# Side-chain changes in a minibinder against a Carnobacterium universal stress protein

The target was a universal stress protein from Carnobacterium, or possibly one domain of it.

Target sequence: MNLLVPMDMDETSKHALQEAIKLAKSFKELGKITILHVINREIAPDAVETTVDLESKLHEETNAYLTKVKHIVEKANLAVEIVALEGFAATKILDFEKKNPVDFIVIGHHNRKGLDRIVVGSVSKKIIHDAACPVIVVK

Starting sequence of the 72-residue minibinder: MRPPYTPEQRERNRRLLERQARRLGDPGAEPIYEVPGEPNVIVYPPRSEDPAERERARRLVLALMRHALGED

Here is the predicted structure of the unmutated complex.
């Protein structure tokens, strides 16, 4: 059972991860959670000149967060992989899903307080619309 | 602690699961907004036109639902 959890540093992706951990523990077969973070990059004409040091582009804050998340999954006795990619989030997530074994993509949503409506962002809408596997949306 | 389902509730839930899983194989299938035992989850069907991919997705979602009902 292979779960793909696209993550950024907000609460919606944390809820998605919590649900993914619960689901992975419930299946009898060994599961893996792949945490995928996409570094959003503005297109700059001079980006080539820097021979971009990907590690310096990953903020200390982002690295600390992903390390903390990795430990949370490991404490749950689950296999975990951290993947960091650079580019447009929906494109990189869907490309990863096409090239790797993914059984479910698990994503969060925004639930505005006082409203009983589910609001999904543009990235989530593209994933729901285009993914080849089922998509779990966590409320 | 959640009370166990009665035999009739289990059969009703089983029939619901089978109907929902069958529908995931159809073009234009609607999301599953209510997963028994998983109140915080919505399941969106795959967009693949490949019959093998859709059948795999049906099996995965059925396994999810059986687990949510305490059936493995």
């Amino acid at each position: 059972m292979n779960l793909l959890v696209p993550m950024d540093m907000d609460e919606t992706s944390k809820h998605a991860l919590q649900e993914a951990i619960k689901l992975a523990k419930s299946f009898k077969e060994l599961g893996k959670i792949t945490i995928l973070h996409v570094i959003n990059r503005e297109i700059a004409p001079d980006a080539v000149e820097t021979t971009v040091d990907l590690e310096s582009k990953l903020h200390e804050e982002t690295n600390a967060y992903l390390t903390k998340v990795k430990h949370i999954v490991e404490k749950a006795n689950l296999a975990v992989e951290i993947v960091a990619l650079e580019g447009f989030a929906a494109t990189k997530i869907l490309d990863f899903e096409k090239k790797n074994p993914v059984d479910f993509i698990v994503i969060g949503h925004h639930n505005r307080k006082g409203l009983d409506r589910i609001v999904v962002g543009s990235v989530s809408k593209k994933i729901i619309h285009d993914a080849a596997c089922p998509v779990i949306v966590v409320k | 602690m959640r009370p166990p389902y009665t035999p009739e509730q289990r059969e009703r839930n089983r029939r619901l699961l089978e109907r929902q899983a069958r529908r995931l194989g159809d073009p234009g299938a609607e999301p599953i907004y209510e997963v028994p035992g998983e109140p915080n989850v919505i399941v969106y069907p795959p967009r693949s036109e490949d019959p093998a991919e859709r059948e795999r997705a049906r099996r995965l979602v059925l396994a999810l639902m059986r687990h949510a009902l305490g059936e493995d």

The site on the target centred on the strand V135 to V138, the loop A131 to P134 and the neighbouring F104, bordered by helices bearing E19, S26 and I128. The starting binder paired its own strand with the target's through backbone hydrogen bonds from I42 and Y44, while its second helix lay across target P134, F104 and F27.

All structures and binding outcomes described here were computed, not measured. Each variant was made from, and compared with, the best design so far, called the working design. All changed positions belong to the binder.

## N to D at position 40

Engineered into the starting design, this change roughly preserved predicted binding and was not kept. Both residues formed a backbone hydrogen bond with target K139, an interaction that needs no particular side chain.

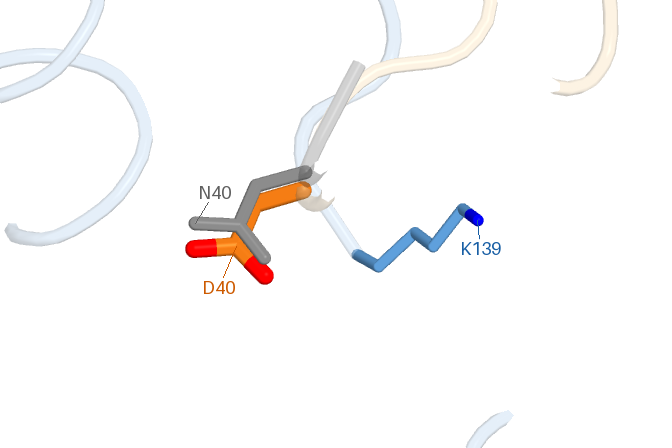
N to D at position 40 beside target K139, with the old side chain gray, the new one orange and target residues blue. Throughout, dashed lines are the polar contacts of just the one model drawn; a bond that most other predictions lack is treated as absent in the text.

## A to I at position 57

This change impaired predicted binding and was dropped. Alanine had rested against target P134, whereas isoleucine only grazed it, and binder R47 lost target H129 and D130. The branched side chain may have been too bulky for the helix to sit closely.

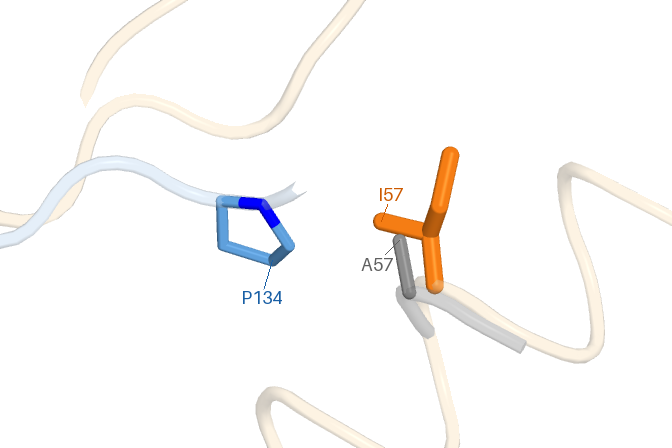
A to I at position 57, with target P134.

## Y to E at position 44 and E to I at position 53

The predicted interface was better, and this variant became the working design. On the binder's strand, E44 kept its contact with target I128 and backbone bond to V135 but lost V137. On the helix, I53 settled against target A132, which glutamate had scarcely reached, and binder R56 gained a hydrogen bond to the target V102 backbone. A nonpolar partner plausibly suited A132, although neither change was tested alone.

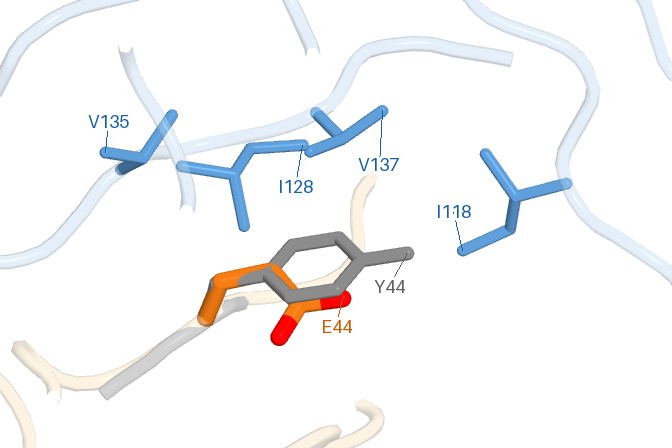
Y to E at position 44, with target I118, I128, V135 and V137.

## P to V at position 46, L to F at position 60 and D to K at position 72

With these changes, predicted affinity fell sharply, and they were discarded. Binder P46 had covered target A132 to P134, L60 had met target D103, F104 and P134, and D72 had touched target K28. The variant could not be placed reliably, so the cause remained unclear.

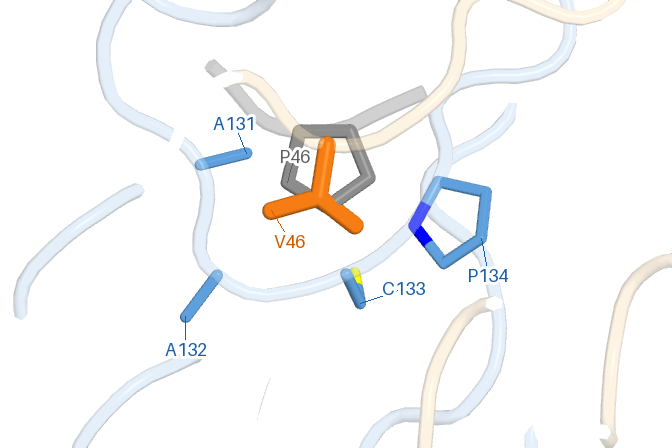
P to V at position 46, with target A131 to P134.

## N to Q at position 40, R to F at position 56 and D to P at position 72

Far weaker binding was computed for this set, which was rejected. No dependable bound arrangement emerged. Phenylalanine could not reproduce the salt bridge from binder R56 to target D103, but the changes beside target K139 and K28 may also have contributed.

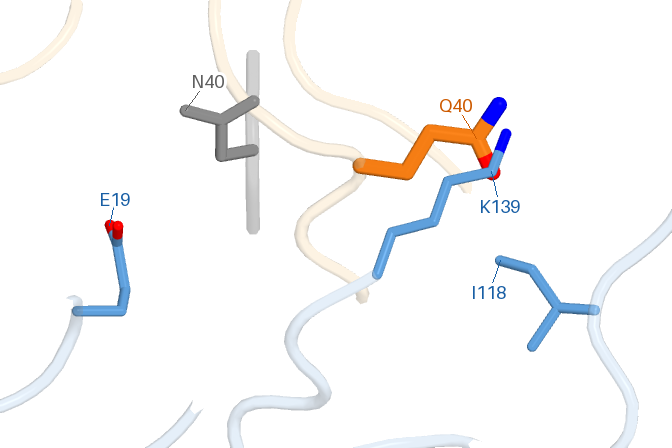
N to Q at position 40, with target E19, I118 and K139.

## E to Y at position 44, R to L at position 56 and L to H at position 64

These changes were predicted to make a much looser binder and were not retained. Its placement was uncertain. Since the starting design had accommodated Y44, the likelier causes were losing the salt bridge to target D103 or offering polar histidine to the hydrophobic target residues F27, F104 and I136.

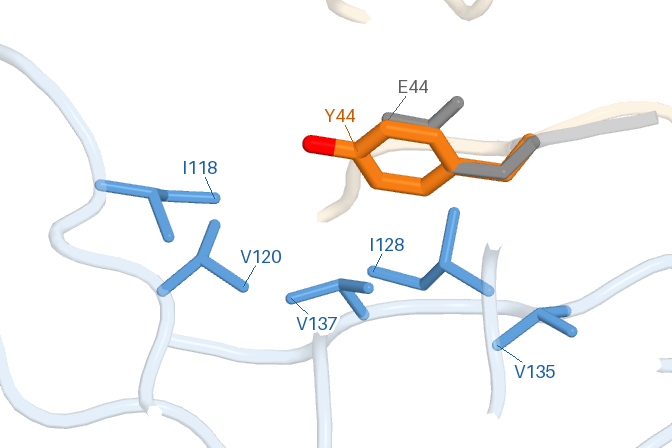
E to Y at position 44, with target I118, V120, I128, V135 and V137.

## N to Y at position 40

Introduced into the working design, this change tightened predicted binding and was carried forward. Tyrosine lay against target E19, I136 and V138, and the binder shifted: the backbone bond to target K139 passed from position 40 to P39, and that to target V137 from I42 to V41. Covering nonpolar strand residues with a ring probably helped.

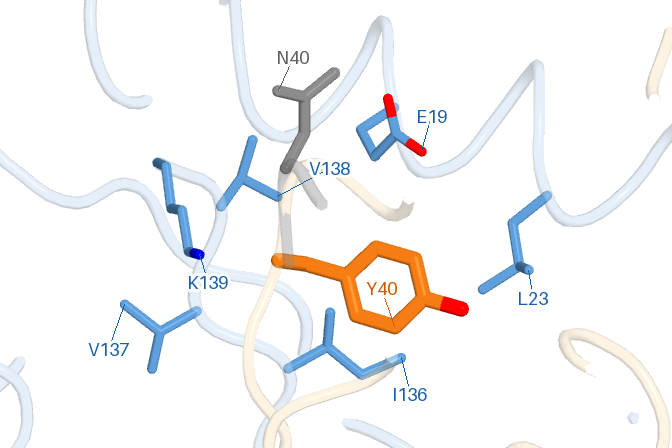
N to Y at position 40, with target E19, L23 and I136 to K139.

## H to A at position 67

This change severely impaired predicted binding, so histidine stayed. Alanine still touched target S26 and F27 from the binder's helix, but the two residues differed in that only histidine hydrogen-bonded to S26. That bonding appeared to matter in this particular design.

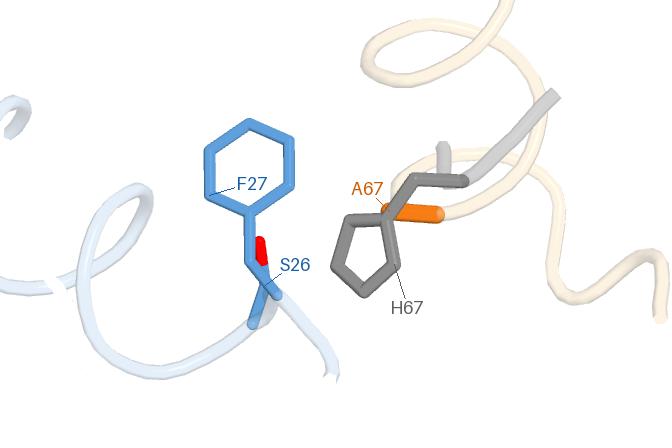
H to A at position 67, with target S26 and F27.

## P to H at position 39 and I to F at position 42

The modelled interface was worse than the working design's, and the pair was dropped. Binder H39 hydrogen-bonded to target E19, while F42 reached target I118 and took over the backbone bond to V137. However, the binder shifted and Y40 left target I136 and V138, which may have outweighed those gains.

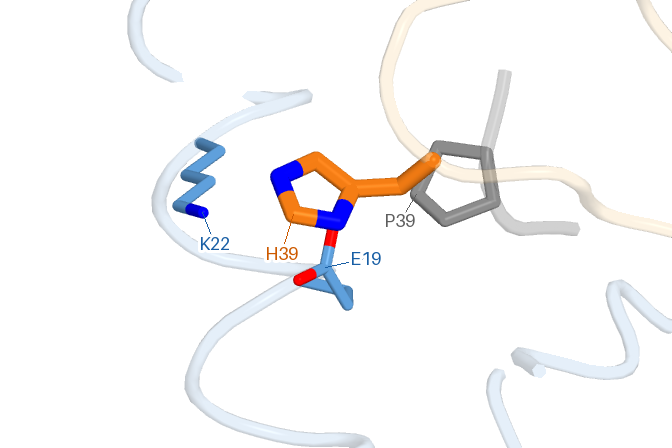
P to H at position 39, with target E19 and K22.

## Y to D at position 40

When the binder was modified in this way, its predicted affinity fell, and tyrosine was kept. The backbone bonds to target K139 and V137 returned to binder positions 40 and 42. Losing the ring's contacts with target E19, I136 and V138 was the probable cost.

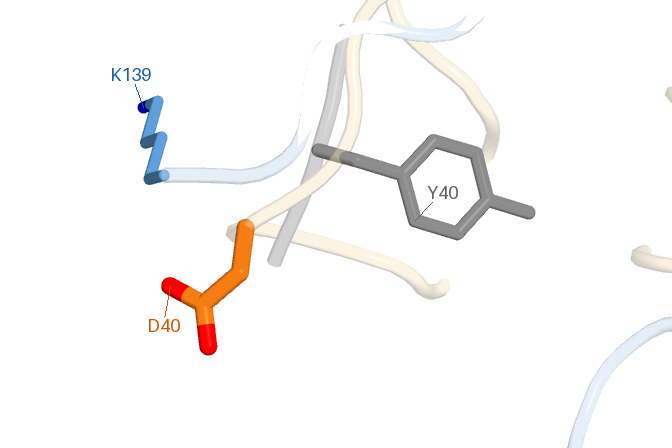
Y to D at position 40 beside target K139, with the old binder laid onto the new pose.

## Y to D at position 40, P to M at position 45 and L to A at position 60

Tighter binding was computed for this combination, which became the working design. The binder shifted, D40 bonded to the target K139 backbone, and V41 took over tyrosine's contacts with target E19, I136 and V138. M45 had no stable partner, whereas proline had covered target A132 to P134, and A60 retained only target F104. Because D40 alone had been unfavourable, one or both accompanying changes presumably helped the binder settle.

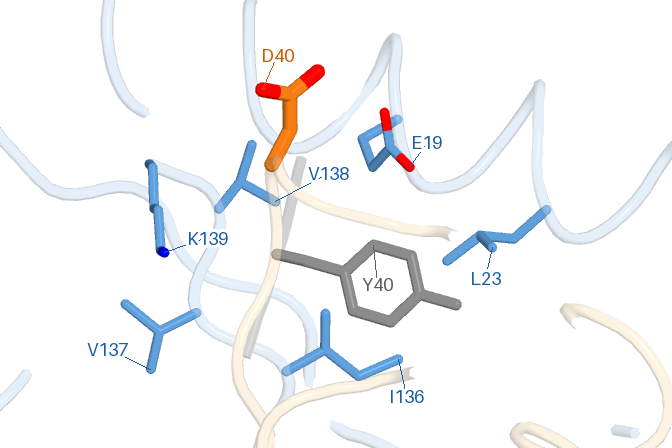
Y to D at position 40, with target E19, L23 and I136 to K139.

## I to S at position 42, E to F at position 44 and A to S at position 60

This set was predicted to make a looser binder and was not adopted. Binder S42 kept its backbone bond to target V137 but lost the side-chain packing, and V41 left target I136 and V138. F44 reached target V137, apparently without compensating, while S60 still met target F104.

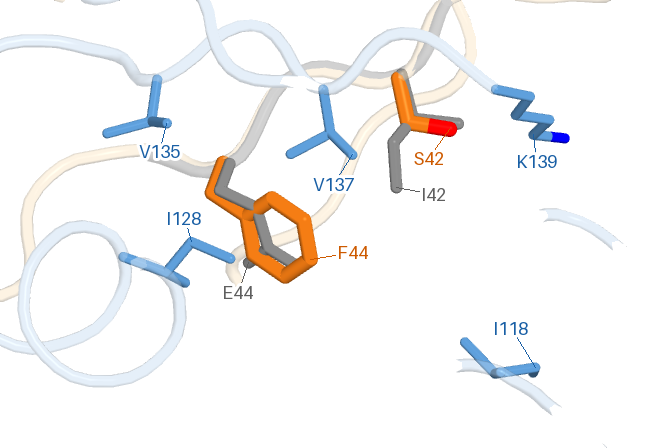
E to F at position 44 and I to S at position 42, with target I118, I128, V135, V137 and K139.

## E to P at position 30, E to Q at position 38 and H to A at position 67

Built into the working design, these changes tightened predicted binding and were all kept. Position 30 made no lasting contact before or after. Binder Q38 gave up a salt bridge with target K22 but escaped the like charge of E19 and met L23, and binder D72 gained a hydrogen bond to the target K28 backbone. A67 again lost hydrogen bonding to target S26, so either the other changes or the binder's altered placement may have offset its earlier cost.

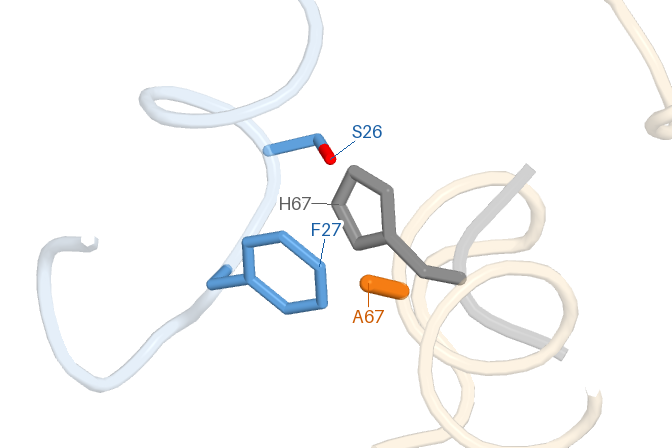
H to A at position 67, with target S26 and F27.

## D to A at position 40, I to V at position 42 and A to E at position 57

Together these changes greatly impaired predicted binding and were discarded. No trustworthy placement was obtained. A larger, charged residue against target P134 was one plausible cause, and a shorter side chain against target V137 another.

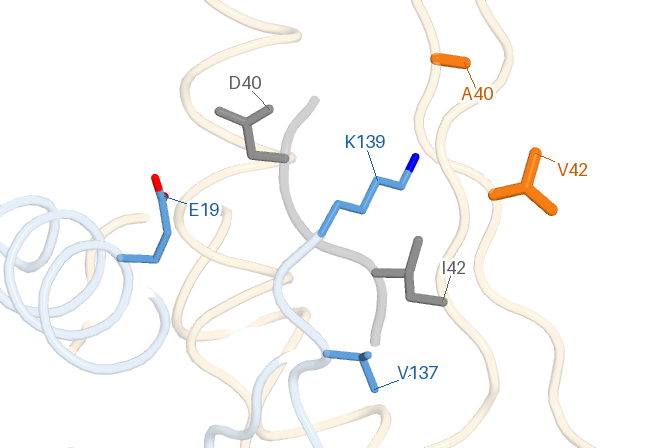
D to A at position 40 and I to V at position 42, laid onto the earlier design's pose, with target E19, V137 and K139.

## D to L at position 40, I to D at position 53 and D to Q at position 72

The predicted interface was far worse, and the working design stood. Binder L40 kept the backbone bond to target K139, and Q72 added contacts with target S26 and F27. However, D53 hardly reached target A132, V41 lost target I136 and V138, and Q38 lost target L23, suggesting that reduced nonpolar packing was responsible.

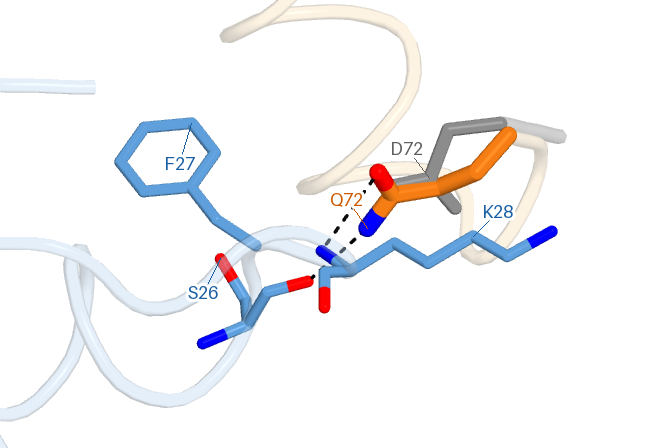
D to Q at position 72, with target S26, F27 and K28.

## Q to L at position 38, E to H at position 44 and D to Q at position 72

Through these changes predicted affinity held about steady, and they were not carried forward. Binder L38 still met target L23, H44 preserved the contacts with target I128 and V135, and Q72 remained on target K28. These positions seemed to allow some variety.

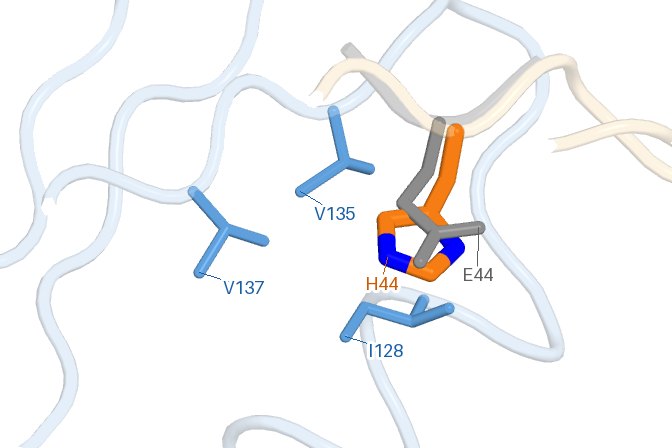
E to H at position 44, with target I128, V135 and V137.

## E to K at position 44, R to K at position 47 and A to L at position 57

Much weaker binding was computed for this variant, which was rejected. Binder K44 added a hydrogen bond to the target I128 backbone, but K47 lost target H129. L57 stayed on target P134 while I53 and A60 parted from target A132 and F104, respectively, as though leucine had propped the helix away.

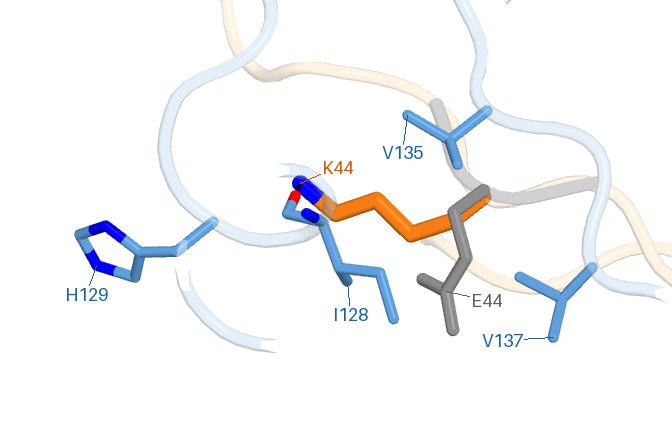
E to K at position 44, with target I128, H129, V135 and V137.

## I to V at position 42, E to K at position 44 and L to A at position 64

These changes were predicted to make a far looser binder and were dropped. Binder V42 lost side-chain contact with target V137, and A64 no longer reached target I136. K44 gained target V137, but trimming two hydrophobic side chains probably cost more; a penalty from lysine itself could not be excluded.

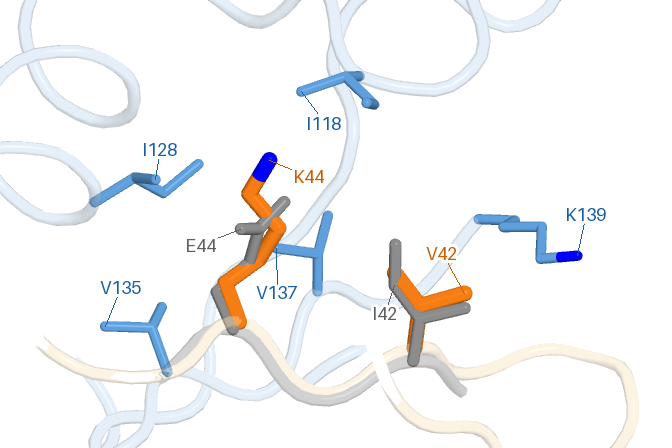
E to K at position 44 and I to V at position 42, with target I118, I128, V135, V137 and K139.

## V to K at position 43 and A to Y at position 67

Engineered into the working design, this pair greatly loosened predicted binding and was not kept. The bound arrangement was unresolved. Binder V43 had lightly touched target F104 and P134 to I136, a nonpolar setting likely to disfavour lysine, while tyrosine may have crowded target S26 and F27.

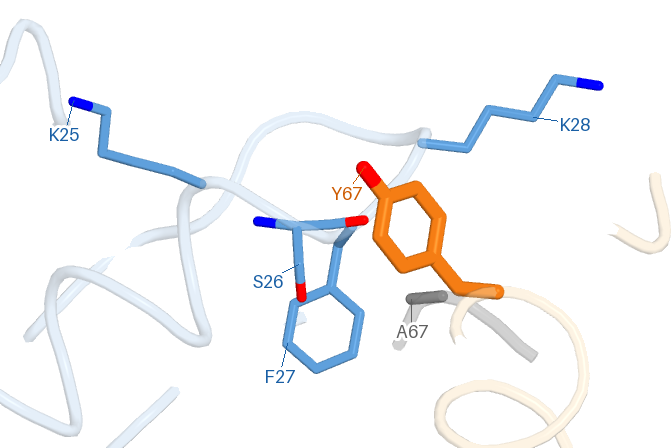
A to Y at position 67, with target K25 to K28.

## The final design and the target's preferences

The best design overall was the variant that introduced P30, Q38 and A67, having inherited D40, E44, M45, I53 and A60. Its interface was modelled with confidence, and its predicted binding was far better than the starting design's.

Final sequence: MRPPYTPEQRERNRRLLERQARRLGDPGAPPIYEVPGQPDVIVEMPRSEDPAIRERARRAVLALMRAALGED

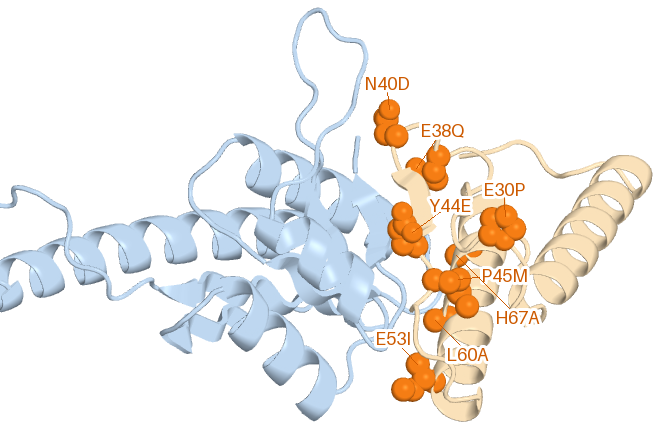
The final complex, with the target pale blue, the binder pale orange and side chains that differ from the start as orange spheres.

The predictions favoured a binder whose backbone paired with target V135, V137 and K139, supported by hydrophobic side chains: V41 against target I136 and V138, I42 against target V137, and P46 over target A132 to P134. Along the binder's helix, they favoured nonpolar I53 at target A132, small A57 at target P134, and full-sized L64 against target F27, F104 and I136, with alanine sufficient at position 60.

Neutral glutamine or leucine suited binder position 38, and positions 44 and 72 accepted some variety. The value of tyrosine at position 40 and histidine at position 67 appeared to depend on the rest of the design. The predictions argued against bulk at position 57, shorter side chains at 42 and 64, and charge at 43, 53 or 57, although all but the first of these rested solely on combined changes.